Researcher: The target is a transcriptional regulator from Enterobacteriaceae, possibly a single domain of it.

Target sequence: MQLKDYLSQQRGNAKCLAKKLGISMPYLSQMASSTSAISPERAIEIERFTDGVVNRADCLPEKWMRIWPEYTPTNVCPVEGAQKRT

Starting binder sequence: SPAAAGRRERQLRFMLGLFLNLVEDFDTESSDEDFDDLAEFAAFLLRIYPGDRRVERGVARFARKARARAQ

Co-folded model of the target and the binder:
């Protein structure tokens, strides 16, 4: 999920995430609107604090493969196993 | 440029929308920290979108709720 969509999804998401990151609401809104860059460190924190709903590939769509070559985004179609459809 | 103007307008709509949602949840039980955060956000929007009537209306809505909370 895009960061901007996450912040708009529920009214409490923006306030909670800004507090967890230790940043201002304006700064969070600039990150979400692509007005300010998201650092790789912040991308990991956002992924952690949103429980993977906003992942590092969502935060850094052009850079994530270069920064984390072993990482597989959760929004990529997962390899279908024979297991329960989960 | 037209592309830059379009990005600026989309950014305004997103940030103002986020601000207005926070203002909606702001009430007389809100903390001083919540007030300070919204006041900082209001000041930011007024600075980067000077003279924008939508921003001005949103900030005025916050100011009215903040006055009610202080009473």
């Amino acid at each position: 999920m895009q960061l901007k969509d996450y912040l708009s999804q529920q009214r409490g998401n923006a306030k909670c995430l800004a507090k967890k990151l230790g940043i201002s609401m304006p700064y969070l809104s600039q990150m979400a609107s692509s007005t300010s860059a998201i650092s790789p460190e912040r991308a990991i924190e956002i992924e952690r604090f949103t429980d993977g709903v906003v992942n590092r590939a969502d935060c850094l769509p052009e850079k994530w493969m270069r920064i984390w070559p072993e990482y597989t985004p959760t929004n990529v179609c997962p390899v279908e196993g024979a297991q329960k459809r989960t | 440029s037209p592309a830059a103007a379009g990005r600026r307008e989309r950014q305004l709509r997103f940030m103002l929308g986020l601000f207005l949602n926070l203002v909606e949840d702001f009430d007389t039980e809100s903390s001083d920290e919540d007030f300070d955060d919204l006041a900082e956000f209001a000041a930011f929007l007024l600075r980067i979108y000077p003279g924008d009537r939508r921003v001005e209306r949103g900030v005025a809505r916050f100011a009215r709720k903040a006055r009610a909370r202080a009473q």

Modeller: All structures and binding outcomes here are computational predictions, not experimental measurements.

Researcher: What happens with Gln11 to Asn and Leu18 to His in the binder's first helix, plus Phe41 to Ser in its second?

Modeller: Predicted binding is far weaker. Originally, Gln11 hydrogen-bonds to the target's Ser33 backbone and Thr35, Leu18 meets target Leu7, Ala14 and Ser29, and Phe41 covers target Met25 and Pro26. The variant has no reliable placement. Lost hydrophobic contact is a plausible cause, but no substitution is isolated.

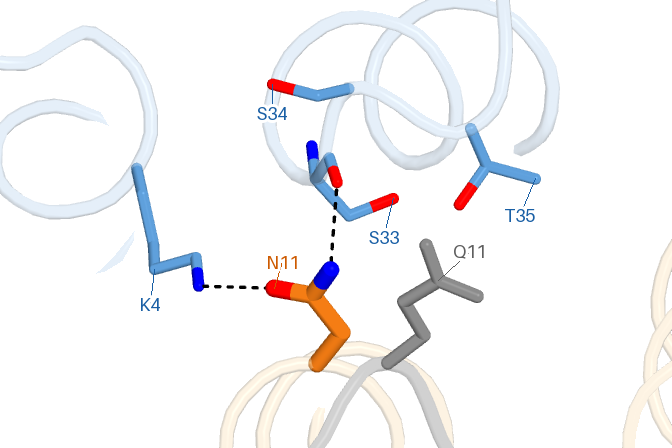
Gln11 to Asn, with the old side chain gray, the new one orange, and target residues, including Ser33 and Thr35, blue. Here and below, any dashes link polar atoms that lie close in one sampled model; the text goes by what most predictions agree on, which may be fewer bonds.

Researcher: What about Leu22 to Ile in the binder's first helix?

Modeller: It is predicted to be harmless but no better, so the baseline stays. Both similar side chains touch target Met25, which binder Asp37 now also reaches.

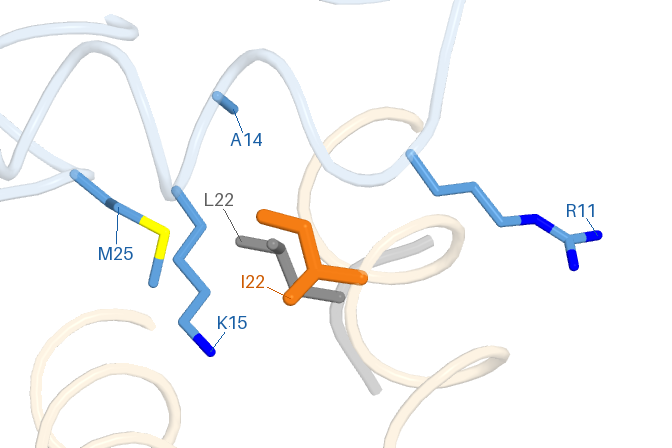
Leu22 to Ile near target Arg11, Lys15 and Met25.

Researcher: And Phe14 to His, on the same helix?

Modeller: The calculation strongly disfavors it. Phe14 nestles among target Lys4, Leu7, Ser29, Ala32 and Ser33, whereas histidine gives no dependable bound structure. This pocket probably needs the larger, less polar ring.

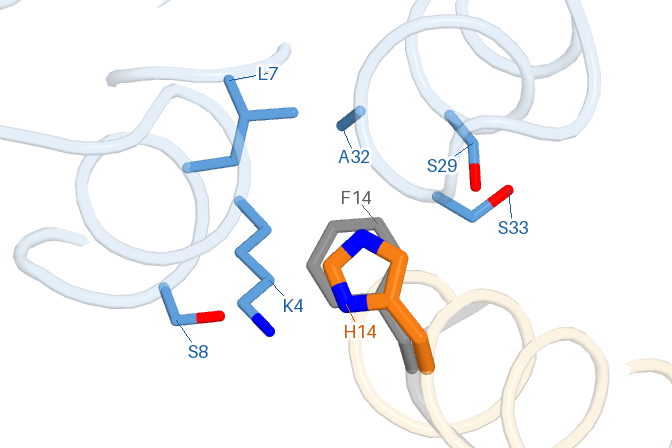
Phe14 to His among target Lys4, Leu7, Ser29, Ala32 and Ser33.

Researcher: How does binder Phe41 to Leu fare?

Modeller: It is predicted to diminish binding. Phenylalanine lies against target Met25 and Pro26; with leucine, the binder's placement is uncertain. Hydrophobicity alone seems insufficient here.

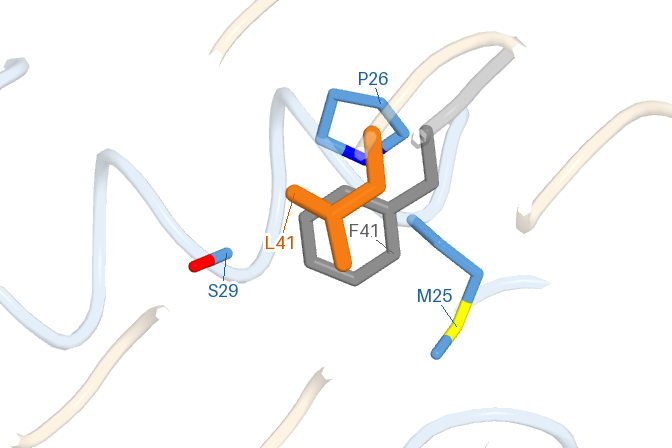
Phe41 to Leu beside target Met25, Pro26 and Ser29.

Researcher: And binder Leu18 to Val?

Modeller: Predicted binding is weaker, with no trustworthy arrangement of the complex. Valine is shorter and less suited to helices, so it may fail to reach target Leu7, Ala14 and Ser29 as leucine does.

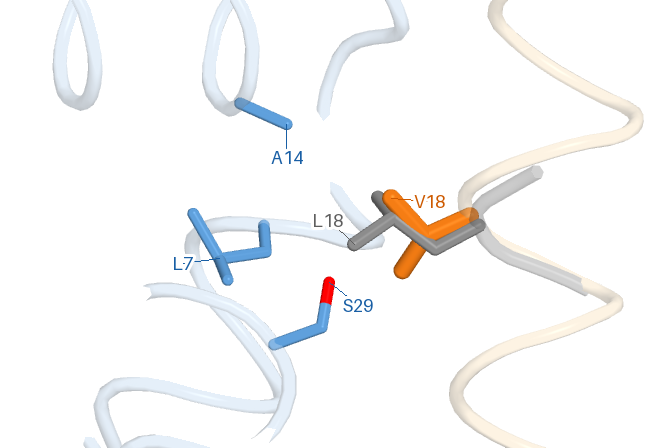
Leu18 to Val beside target Leu7, Ala14 and Ser29.

Researcher: What does Asp37 to Met do in the binder's second helix?

Modeller: It is predicted to boost binding greatly, and this variant becomes the baseline. Aspartate has no steady partner, while methionine rests against target Lys15 and Met25, probably burying their nonpolar surfaces. Binder Leu18 and Glu40 gain contact with target Met25 and Pro26, respectively, while binder Leu22 and Asp25 lose some packing.

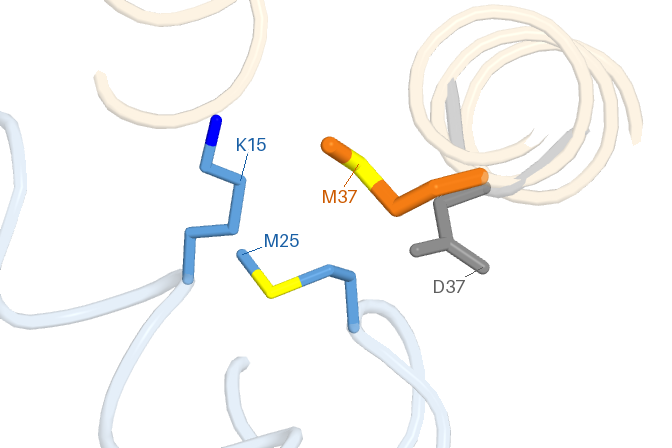
Asp37 to Met beside target Lys15 and Met25.

Researcher: What about Glu40 to Trp, a turn along that helix?

Modeller: That is predicted to be very damaging. Either residue touches target Pro26, and binder Leu22 regains target Met25, so the contacts do not explain the drop.

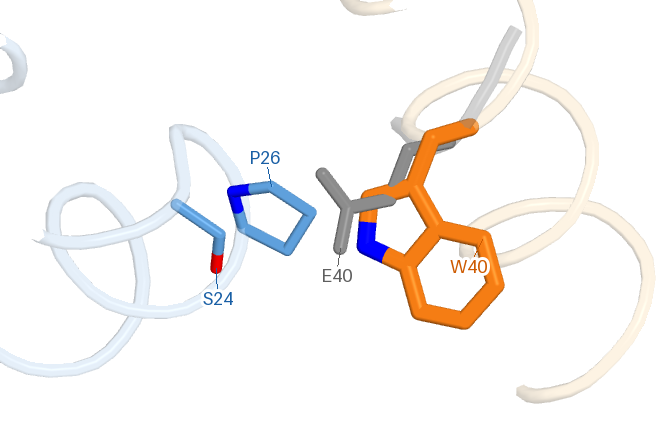
Glu40 to Trp near target Ser24 and Pro26.

Researcher: And binder Phe41 to Trp?

Modeller: Predicted binding is much weaker. Tryptophan keeps phenylalanine's contacts with target Met25, Pro26 and Ser29, but among other shifts, binder Leu18 loses target Ala14 and Met25. The bulkier ring may disturb neighboring packing.

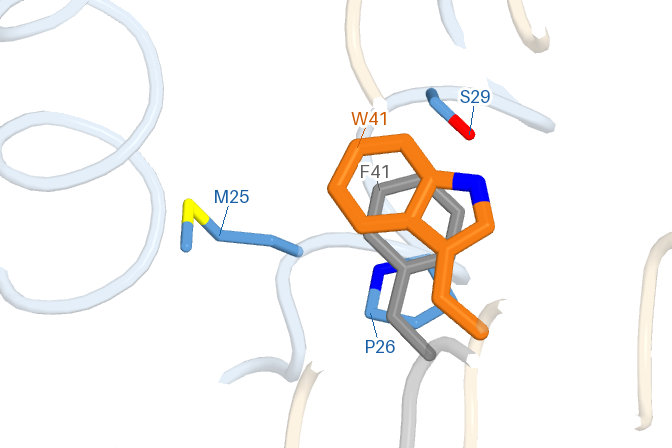
Phe41 to Trp beside target Met25, Pro26 and Ser29.

Researcher: How about binder Leu18 to Ala?

Modeller: It is heavily disfavored by the calculation. In this baseline, leucine touches target Ala14 and Met25; with alanine, no convincing complex emerges. As with valine, a shorter side chain probably leaves a gap.

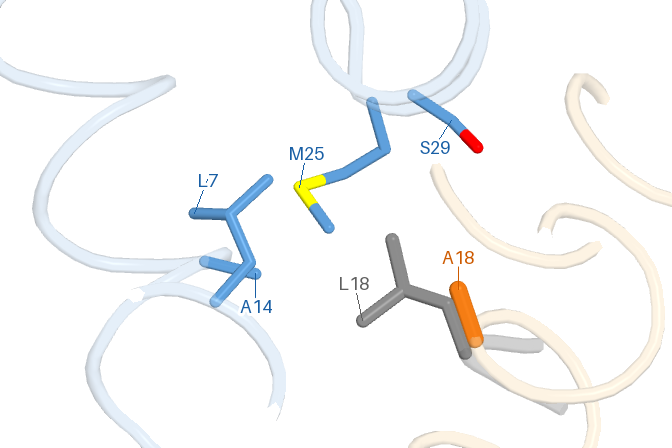
Leu18 to Ala near target Leu7, Ala14 and Met25.

Researcher: And binder Phe41 to Met?

Modeller: It is predicted to be very harmful. Methionine retains target Met25 and Pro26 but not Ser29, while binder Leu18 loses target Met25 and binder Glu24 loses target Arg11. Together with leucine and tryptophan, this suggests the site prefers a flat ring of phenylalanine's size.

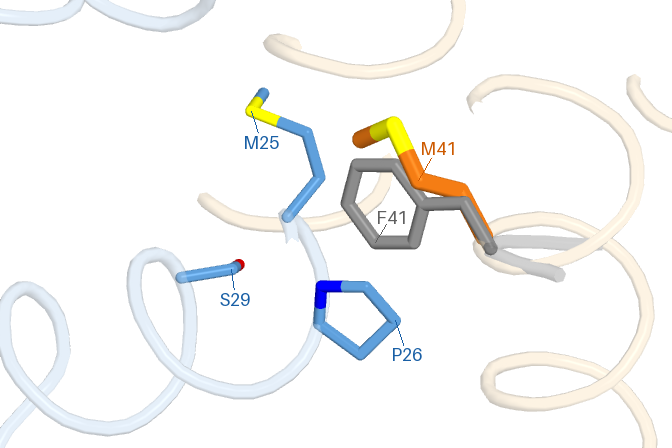
Phe41 to Met beside target Met25, Pro26 and Ser29.

Researcher: What about Asp25 to Trp in the binder's first helix?

Modeller: Predicted binding is essentially unchanged, and the baseline stays. A salt bridge to target Arg11 gives way to packing and a backbone hydrogen bond with that residue. Binder Leu18 and Glu24 lose contacts, so gains and losses may cancel.

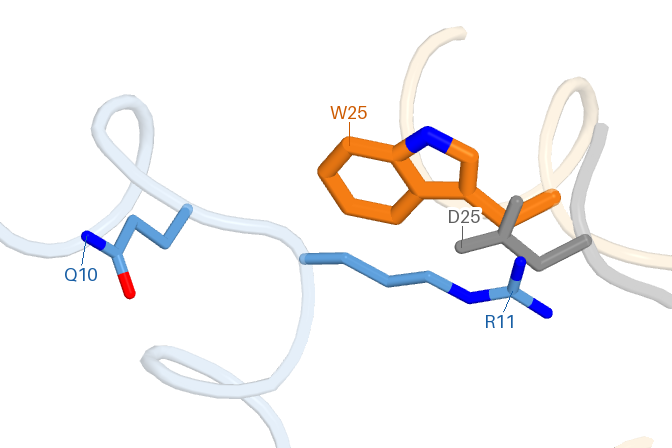
Asp25 to Trp near target Gln10 and Arg11.

Researcher: And Phe44 to Asn in the binder's second helix?

Modeller: This is predicted to diminish binding sharply. Phenylalanine spans target Pro26 and Gln30, while asparagine reaches only Pro26. The small polar amide presumably covers this surface poorly.

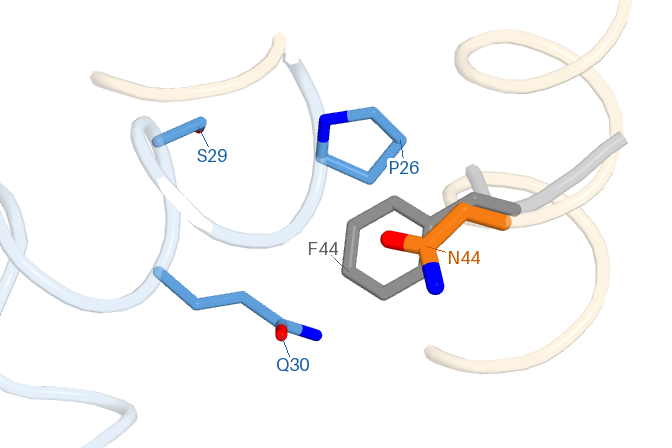
Phe44 to Asn beside target Pro26 and Gln30.

Researcher: What does binder Leu22 to Asp do?

Modeller: The calculation favors it, and it joins Met37 in the baseline. Leucine only grazes target Arg11 and Met25; aspartate hydrogen-bonds to the target's Gly12 backbone and lies against its Lys15. A carboxylate plausibly suits these positively charged surroundings. Binder Glu33 and Asp34 also engage target Lys19, the latter through a salt bridge, although binder Gln11 loses its grip on target Ser33.

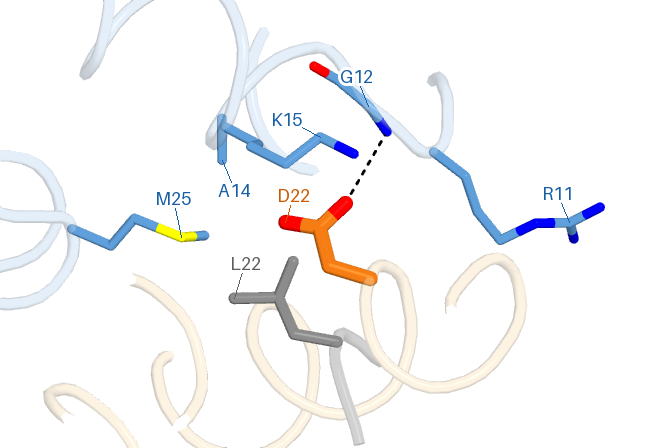
Leu22 to Asp near target Arg11, Gly12 and Lys15.

Researcher: And binder Phe44 to Tyr?

Modeller: It is predicted to be tolerated, without gain, and is not carried forward. The ring still meets target Pro26 and adds a hydrogen bond to target Gln30, which may merely replace one to water.

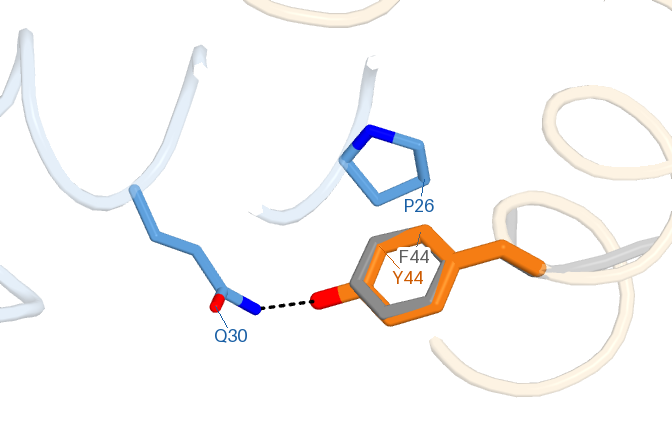
Phe44 to Tyr beside target Pro26 and Gln30.

Researcher: How about Asn21 to Gln in the binder's first helix?

Modeller: Predicted binding stays about level, so Asn21 remains. The longer glutamine keeps target Arg11 and adds contact with target Ser8 and a hydrogen bond to the target's Leu7 backbone. Binder Leu18 loses target Ala14, perhaps offsetting these gains.

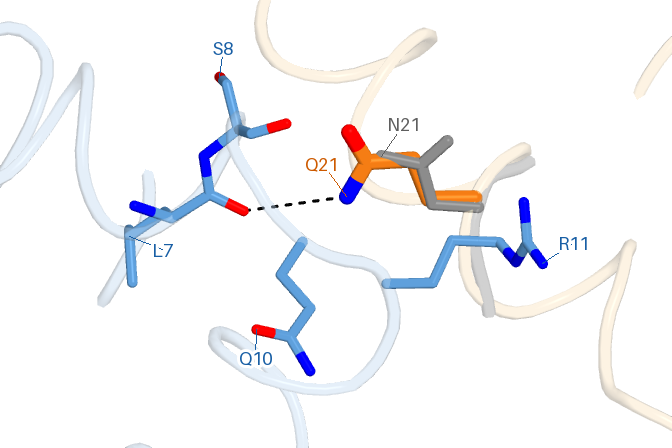
Asn21 to Gln near target Leu7, Ser8 and Arg11.

Researcher: What happens with Gln11 to Asn, Met15 to Tyr and Asp25 to Leu together on that helix?

Modeller: The combination is predicted to be advantageous and becomes the baseline. Asn11 hydrogen-bonds to target Thr35, which glutamine only brushes. Tyr15 keeps methionine's contacts with target Ser29 and Gln30, and adds packing against target Ser33 and hydrogen bonds to target Ser33 and Thr35. Leu25 stays against target Arg11 without the salt bridge. Elsewhere, binder Asp22 gains a hydrogen bond to the target's Lys15 backbone, and binder Met37 reaches target Ala18. Tyrosine's hydroxyl may suit this polar patch, but no single substitution can take the credit.

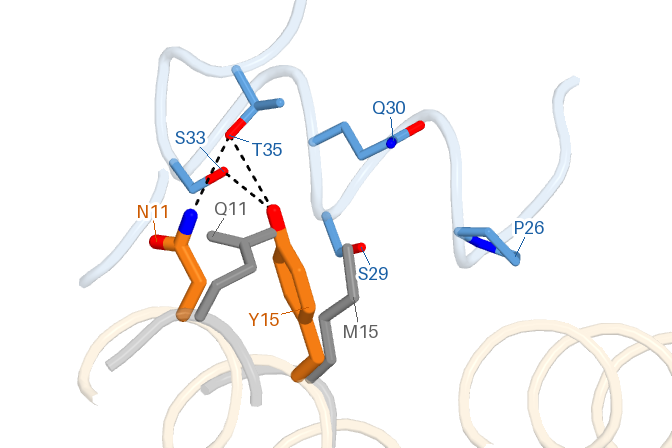
Met15 to Tyr and Gln11 to Asn near target Ser29, Gln30, Ser33 and Thr35.

Researcher: Which design is best overall?

Modeller: That latest variant, whose predicted binding is far stronger than the starting design's. It carries Asn11, Tyr15, Asp22, Leu25 and Met37, and its interface is modelled with confidence.

Its sequence: SPAAAGRRERNLRFYLGLFLNDVELFDTESSDEDFDMLAEFAAFLLRIYPGDRRVERGVARFARKARARAQ

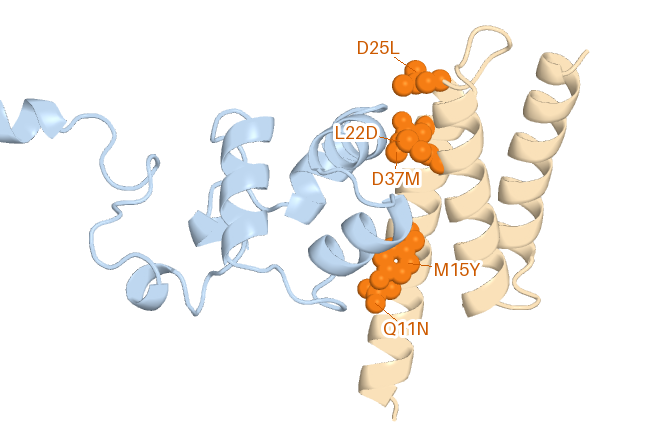
The whole final complex, with the target pale blue, the binder pale orange and side chains that differ from the start as orange spheres.

Researcher: What does this target want from a binder?

Modeller: The predictions favor a closely fitted hydrophobic core: binder Phe14 against target Lys4 and Ala32, Leu18 against target Leu7 and Ala14, Phe41 over target Met25 and Pro26, and phenylalanine or tyrosine at 44 beside target Pro26. Methionine at binder position 37 extends this patch and gives the largest predicted gain.

Around that core, they favor aspartate at binder position 22, hydrogen-bonding to the target backbone, and binder Asn11, Tyr15 and Leu25 as a set. Binder positions 21 and 25, beside target Arg11, appear more permissive, and extra hydrogen bonds do not automatically help.

The predictions argue against shortening binder Leu18, putting histidine at 14 or asparagine at 44, exchanging Phe41 for an aliphatic chain or a larger ring, and placing tryptophan at 40.